The target is phytanoyl-CoA dioxygenase from Campylobacter.

Target sequence: MRKIRELLAKSLFRLASTDYQTQYIDNSTIYEYVVPEDLIEEVANFCREAQLDCFKNNFSERELEFANILRNKILNLPNGDIYGTNIWAELKIDAEKFLNILGYQIKDFDYSTIDNIDRNELGK

Starting minibinder sequence: MIDRSKLTKPEAEKVAAKQLMGKLAAEMDALARGIAATSSPDEKRLYQFLYNLALSRYERFARI

Modelled complex:
């Protein structure tokens, strides 16, 4: 199922993109409010789901290895606010690398509609 | 109705949390319809996972 690849890629985009985070974390509004913890938890959860027998055939061994490494980095993060730190900057670099390995680039995503894309496709 | 230029930071965070909870509730509602409509076991499992993810976030913001 290619949908799991697209969802993981969207989560990686959100963690990788400085412009996304500037708009939705730094300059957030009442309609588009994102917390840093959600970005890292979402990536870790999709990385775990990618390993499941029902989903892992959608990924290469290299992609699954990256997913495991990135999830482990996230699980071992220090408690507290890491947004804007060197730790966060390293996570952004890792997320972009994995995004590119999956075959996507940051420029492939439209920030203005990212939250609504999957909801509009559900139930069809 | 609330003038956001006059909110304290905690008040602004509560307003944002309530707006996000509304978006998450709508997402959960759409996912529940997707679960009911799909015949694919793998798609159903993915939607259940997404539903639980949205619910976890919903509960986080409810505590703000």

All structures and binding outcomes here come from prediction, not measurement.

What happens when the binder changes from L to F at position 50, in its second helix? Predicted affinity is much lower. L50 rests against the target's L7 and F46, whereas the variant cannot be placed reliably on the target. The aromatic ring may be too bulky for this hydrophobic spot, and the starting design stays.

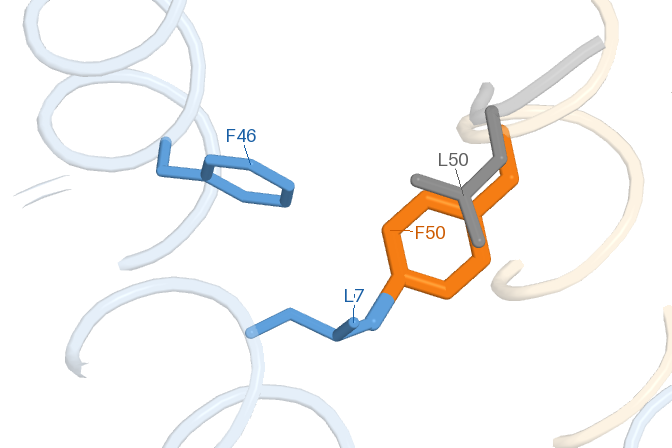
L to F at position 50, with the old side chain in gray, the new one in orange, and target L7 and F46 in blue. Here and below, any dashes link polar atoms that lie close in one sampled model; the text counts only contacts that most of the models share.

How does R to A at position 57, further along that helix, compare with the starting design? Predicted binding is reduced. R57 touches target D38 and forms a salt bridge with target E42. The variant's placement is uncertain, but alanine has neither the reach nor the charge to pair with these acids, which probably explains the loss.

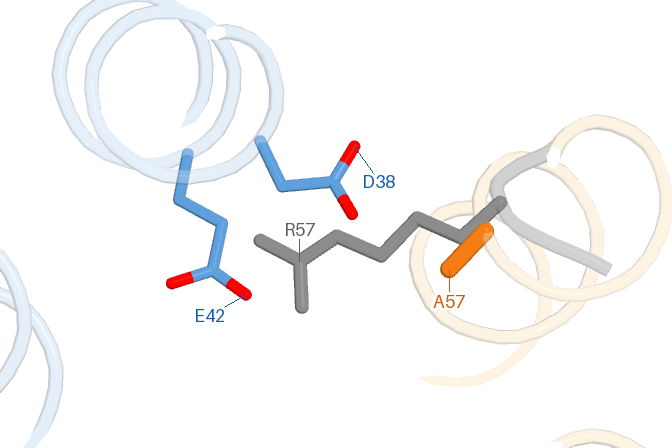
R to A at position 57, beside target D38 and E42.

What about R to M at position 60, one helical turn later? This trial also gives lower predicted affinity. R60 makes salt bridges with target D38 and E41, and no dependable binding arrangement emerges with methionine. A long but uncharged side chain seems insufficient here.

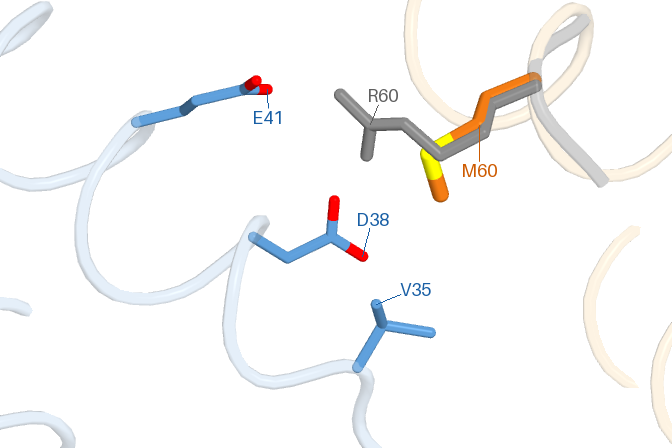
R to M at position 60, near target V35, D38 and E41.

What follows from combining Q to F at position 19, in the first helix, with R to A at position 45, in the second? Predicted binding is essentially unchanged, and neither replacement is kept. Residue 19 trades target I30 for Y31, while A45 only grazes target C54 and F55, against which arginine lay. Elsewhere, binder L53 gains contact with target N45, and binder R57 loses its salt bridge to target E42. These changes may be minor or may offset each other.

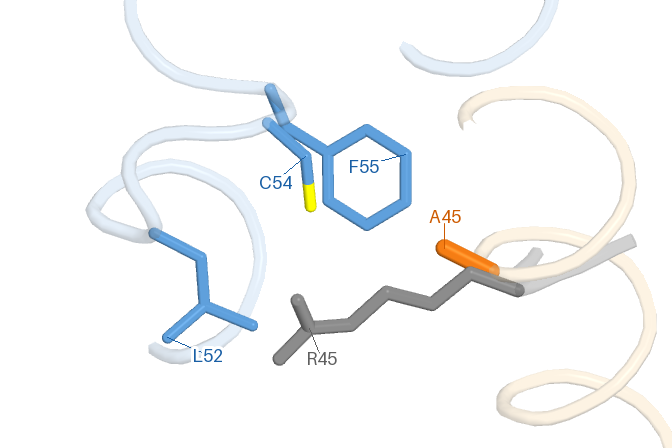
R to A at position 45, with target L52, C54 and F55.

How does R to D at position 60 fare? Predicted affinity is lower. A negative charge replaces the arginine that paired with target D38 and E41, so repulsion is plausible, although the modelled complex is too uncertain to show it.

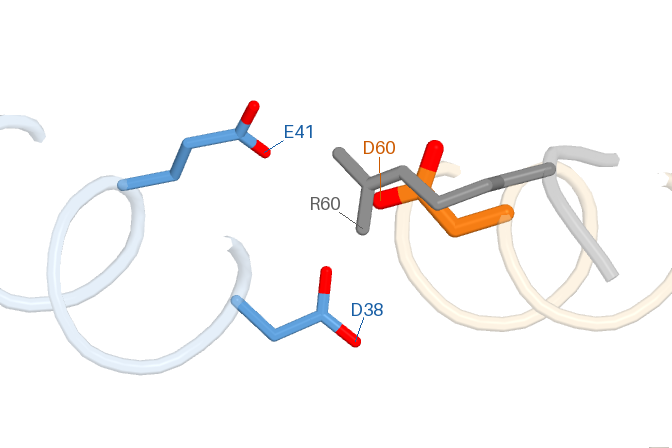
R to D at position 60, beside target D38 and E41.

What is the effect of L to D at position 46, early in the second helix? It greatly reduces predicted binding. L46 nestles among target M1, K3, L7 and F55, and the variant finds no convincing fit. Burying a carboxylate in this largely nonpolar patch would probably cost favorable interactions with water for little return.

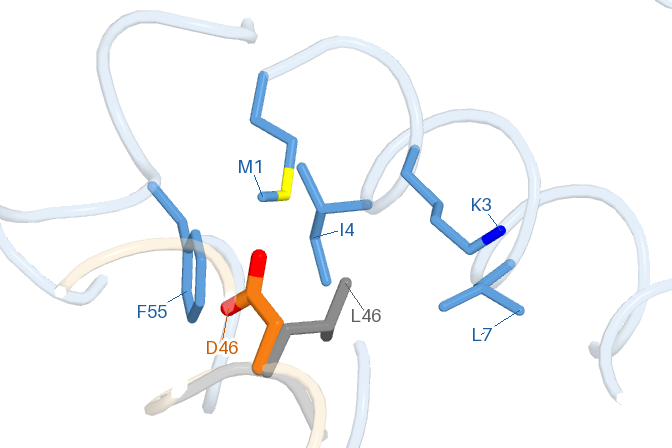
L to D at position 46, with the variant overlaid on the earlier design's pose near target M1, K3, I4, L7 and F55.

What if K to Y at position 23, in the first helix, accompanies F to Q at position 49, in the second? Predicted affinity is far lower. K23 hydrogen-bonds to the backbone of target Y31, and F49 lies against target N45, F46 and E49. The new residues' contacts cannot be read reliably. Losing the hydrogen bond, the aromatic packing or both could be responsible, since this trial does not separate them.

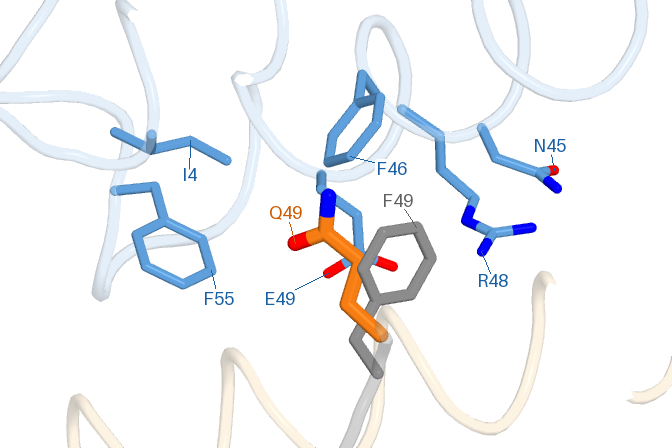
F to Q at position 49, with target residues including N45, F46 and E49.

What does Q to F at position 19 do alone? Predicted binding stays about the same. Contact again moves from target I30 to Y31, suggesting that the ring is tolerated but merely swaps one interaction for another. The starting sequence remains the best design so far.

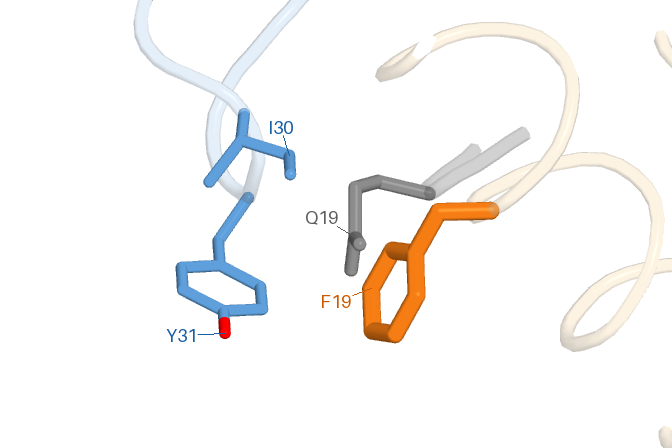
Q to F at position 19, next to target I30 and Y31.

And R to F at position 45? Predicted binding is sharply reduced. Arginine contacts target C54 and F55, while the phenylalanine variant has no well-defined position on the target. Because alanine was tolerated in the earlier paired trial, the likelier problem is the rigid ring's bulk rather than the missing arginine.

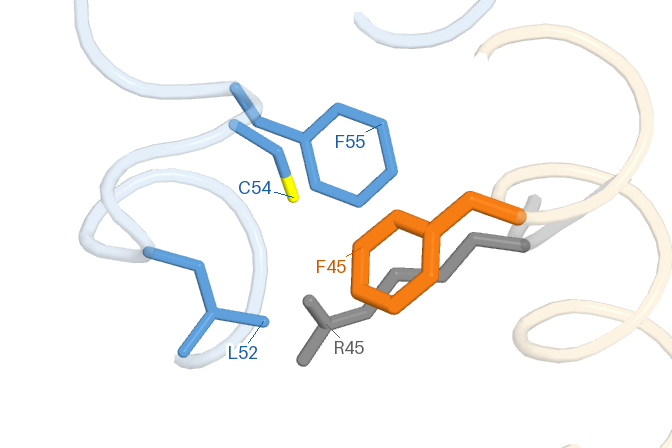
R to F at position 45, near target L52, C54 and F55.

How does the binder respond to L to Y at position 50? Its predicted affinity is much lower. Leucine's fit against target L7 and F46 gives way to an uncertain complex, as it did with phenylalanine. Together, the two trials suggest that this site suits a branched aliphatic side chain and lacks room for a ring.

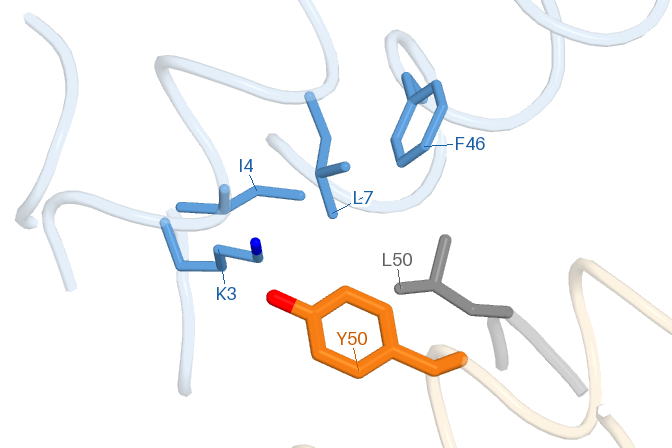
L to Y at position 50, with target K3, I4, L7 and F46.

Where does R to S at position 60 leave the design? Predicted binding is reduced. Serine cannot reproduce the salt bridges to target D38 and E41, and its own contacts are unresolved. Hydrophobic, acidic and small polar replacements all fall short, pointing to a need for a long, positively charged side chain.

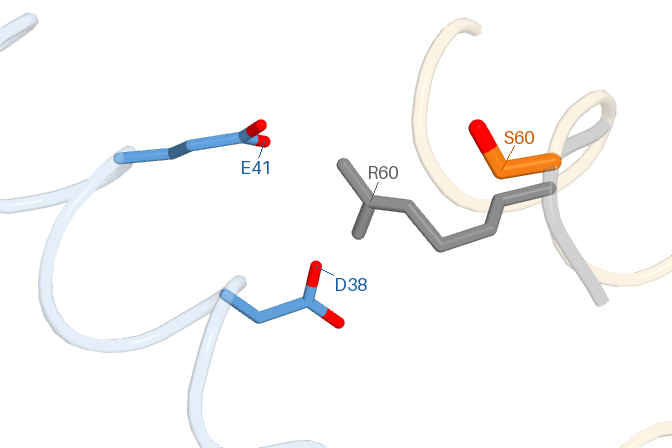
R to S at position 60, beside target D38 and E41.

What comes of R to E at position 4, in the binder's opening loop? Predicted affinity is much higher, and this becomes the best design so far. R4 simply touches target I30, whereas E4 contacts both T29 and I30 and hydrogen-bonds to the I30 backbone. Binder I2 also reaches target I30, and binder F61 reaches target D38. Better anchoring of the loop appears to outweigh the loss of the salt bridge between binder R57 and target E42.

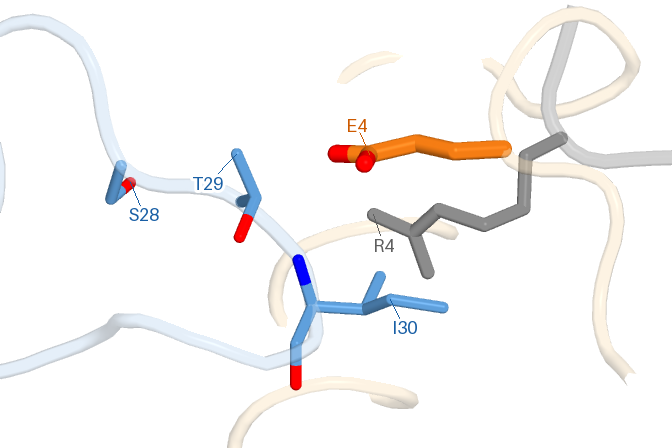
R to E at position 4, with the old binder overlaid on the new pose near target S28, T29 and I30.

With E4 in place, what results from M to G at position 1 together with G to L at position 34? Predicted binding is improved, and both replacements carry forward. At the binder's tip, methionine's contact with target Y31 disappears, and glycine makes no lasting one. In the first helix, L34 brushes target L122, where G34 had no stable partner. These contacts hardly explain the gain. Leucine favors a helix more than glycine does, but neither replacement can be credited alone.

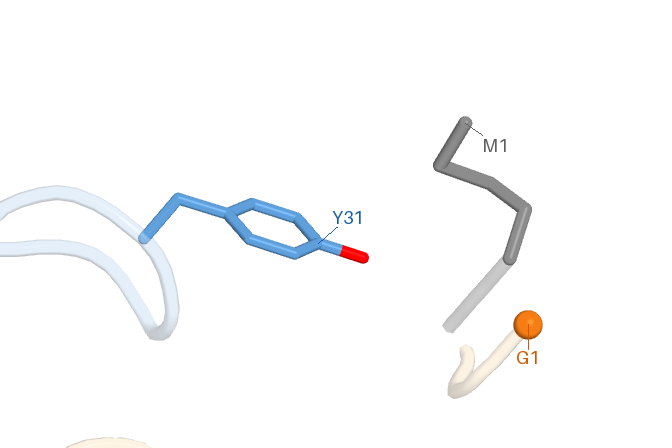
M to G at position 1, near target Y31.

How does L to Q at position 20, in the first helix, affect this design? Predicted affinity is higher, so Q20 joins the best design so far. Both side chains lie against target Y33, and the differences appear elsewhere: binder L31 and L50 gain contact with target I117, and binder R57 regains its salt bridge to target E42. The neutral, polar amide may let the helices settle more favorably.

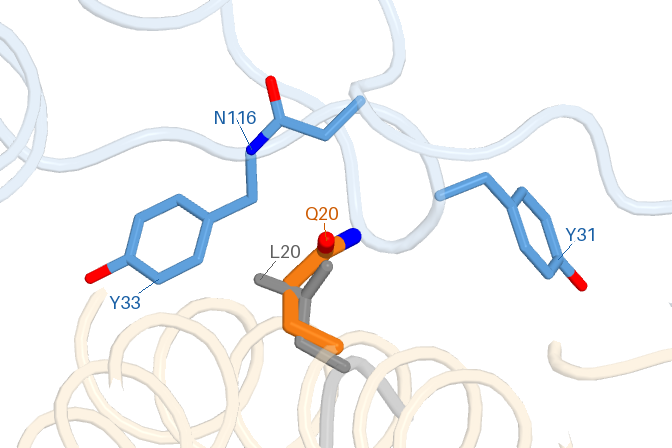
L to Q at position 20, with target Y31, Y33 and N116.

What happens with L to F at position 31, in the first helix, plus R to Y at position 57? The pair reduces predicted binding and is dropped. F31 keeps leucine's contact with target I117 and adds L122. Y57 hydrogen-bonds to target E42 and the D38 backbone, replacing arginine's salt bridges to both acids. Binder Q20 gains a hydrogen bond to the target's Y31 backbone, but binder A30 and L53 lose target L122 and F46, respectively. Lost charge pairing would fit the alanine result at position 57, though F31 may contribute.

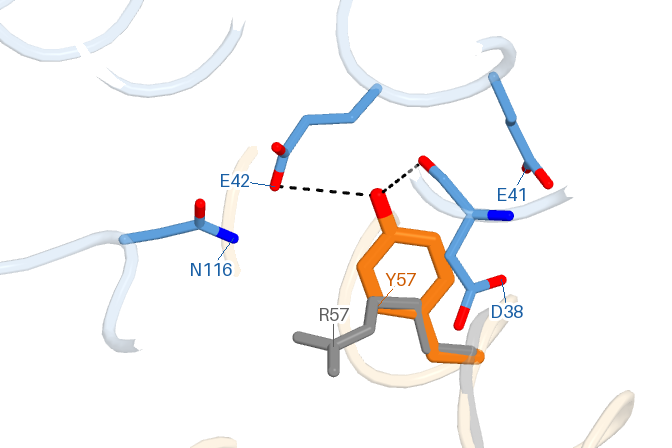
R to Y at position 57, among target D38, E41, E42 and N116.

What does Q to E at position 20 bring? Predicted affinity is lower, so glutamine stays. Contact with target Y33 persists and does not account for the difference. Since the two side chains are similar in shape, the added charge or the loss of the amide's hydrogen-bond donor is a plausible cause.

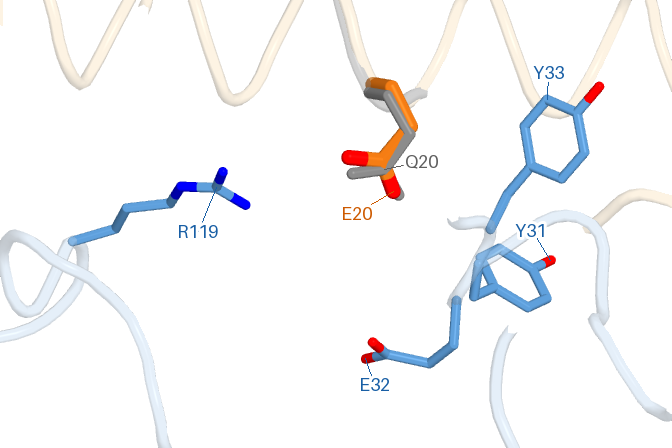
Q to E at position 20, near target Y31, E32, Y33 and R119.

How does D to S at position 42, near the start of the second helix, compare? Predicted binding is about unchanged, and the replacement is not kept. Either residue only skims target M1, C54 and F55, suggesting a peripheral position. Target I117 gains contact with binder E27 and loses it with binder L50, with no evident net effect.

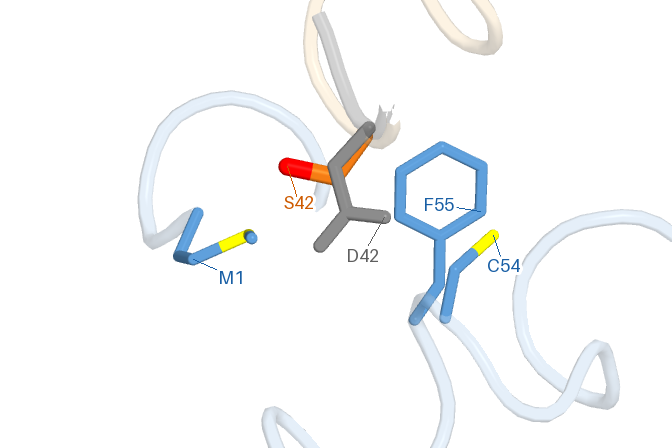
D to S at position 42, beside target M1, C54 and F55.

The best design overall combines M to G at position 1, R to E at position 4, L to Q at position 20 and G to L at position 34. Its interface is modelled with confidence, and its predicted affinity is much higher than the starting design's.

Final sequence: GIDESKLTKPEAEKVAAKQQMGKLAAEMDALARLIAATSSPDEKRLYQFLYNLALSRYERFARI

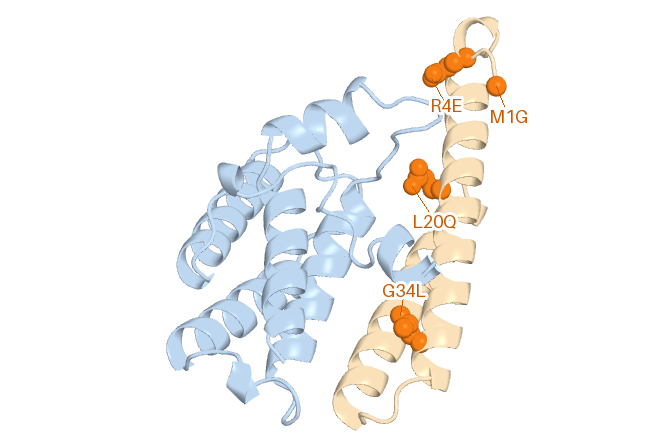
The final complex, with the target in pale blue, the binder in pale orange, and side chains that differ from the start as orange spheres.

Against this target, the predictions favor a second helix with a closely fitted hydrophobic face. Binder L46, F49, L50 and L53 cover the patch around target L7, F46 and F55. Further along, they favor long, positive side chains, with R57 and R60 meeting target D38, E41 and E42.

The target loop from T29 to Y33 is best served in the models by glutamate at binder position 4 and neutral glutamine at 20, with E4 and K23 supplying hydrogen bonds to its backbone. Binder A30, L31 and L34 add nonpolar contact around target I117 and L122, although L34 is favored only as a pair with G1. Positions 19 and 42 tolerate the replacements tried. For predicted binding, the things to avoid are aromatic rings at 45 or 50, acids at 20 or 46, removing either arginine at 57 or 60, and giving up K23 and F49 together.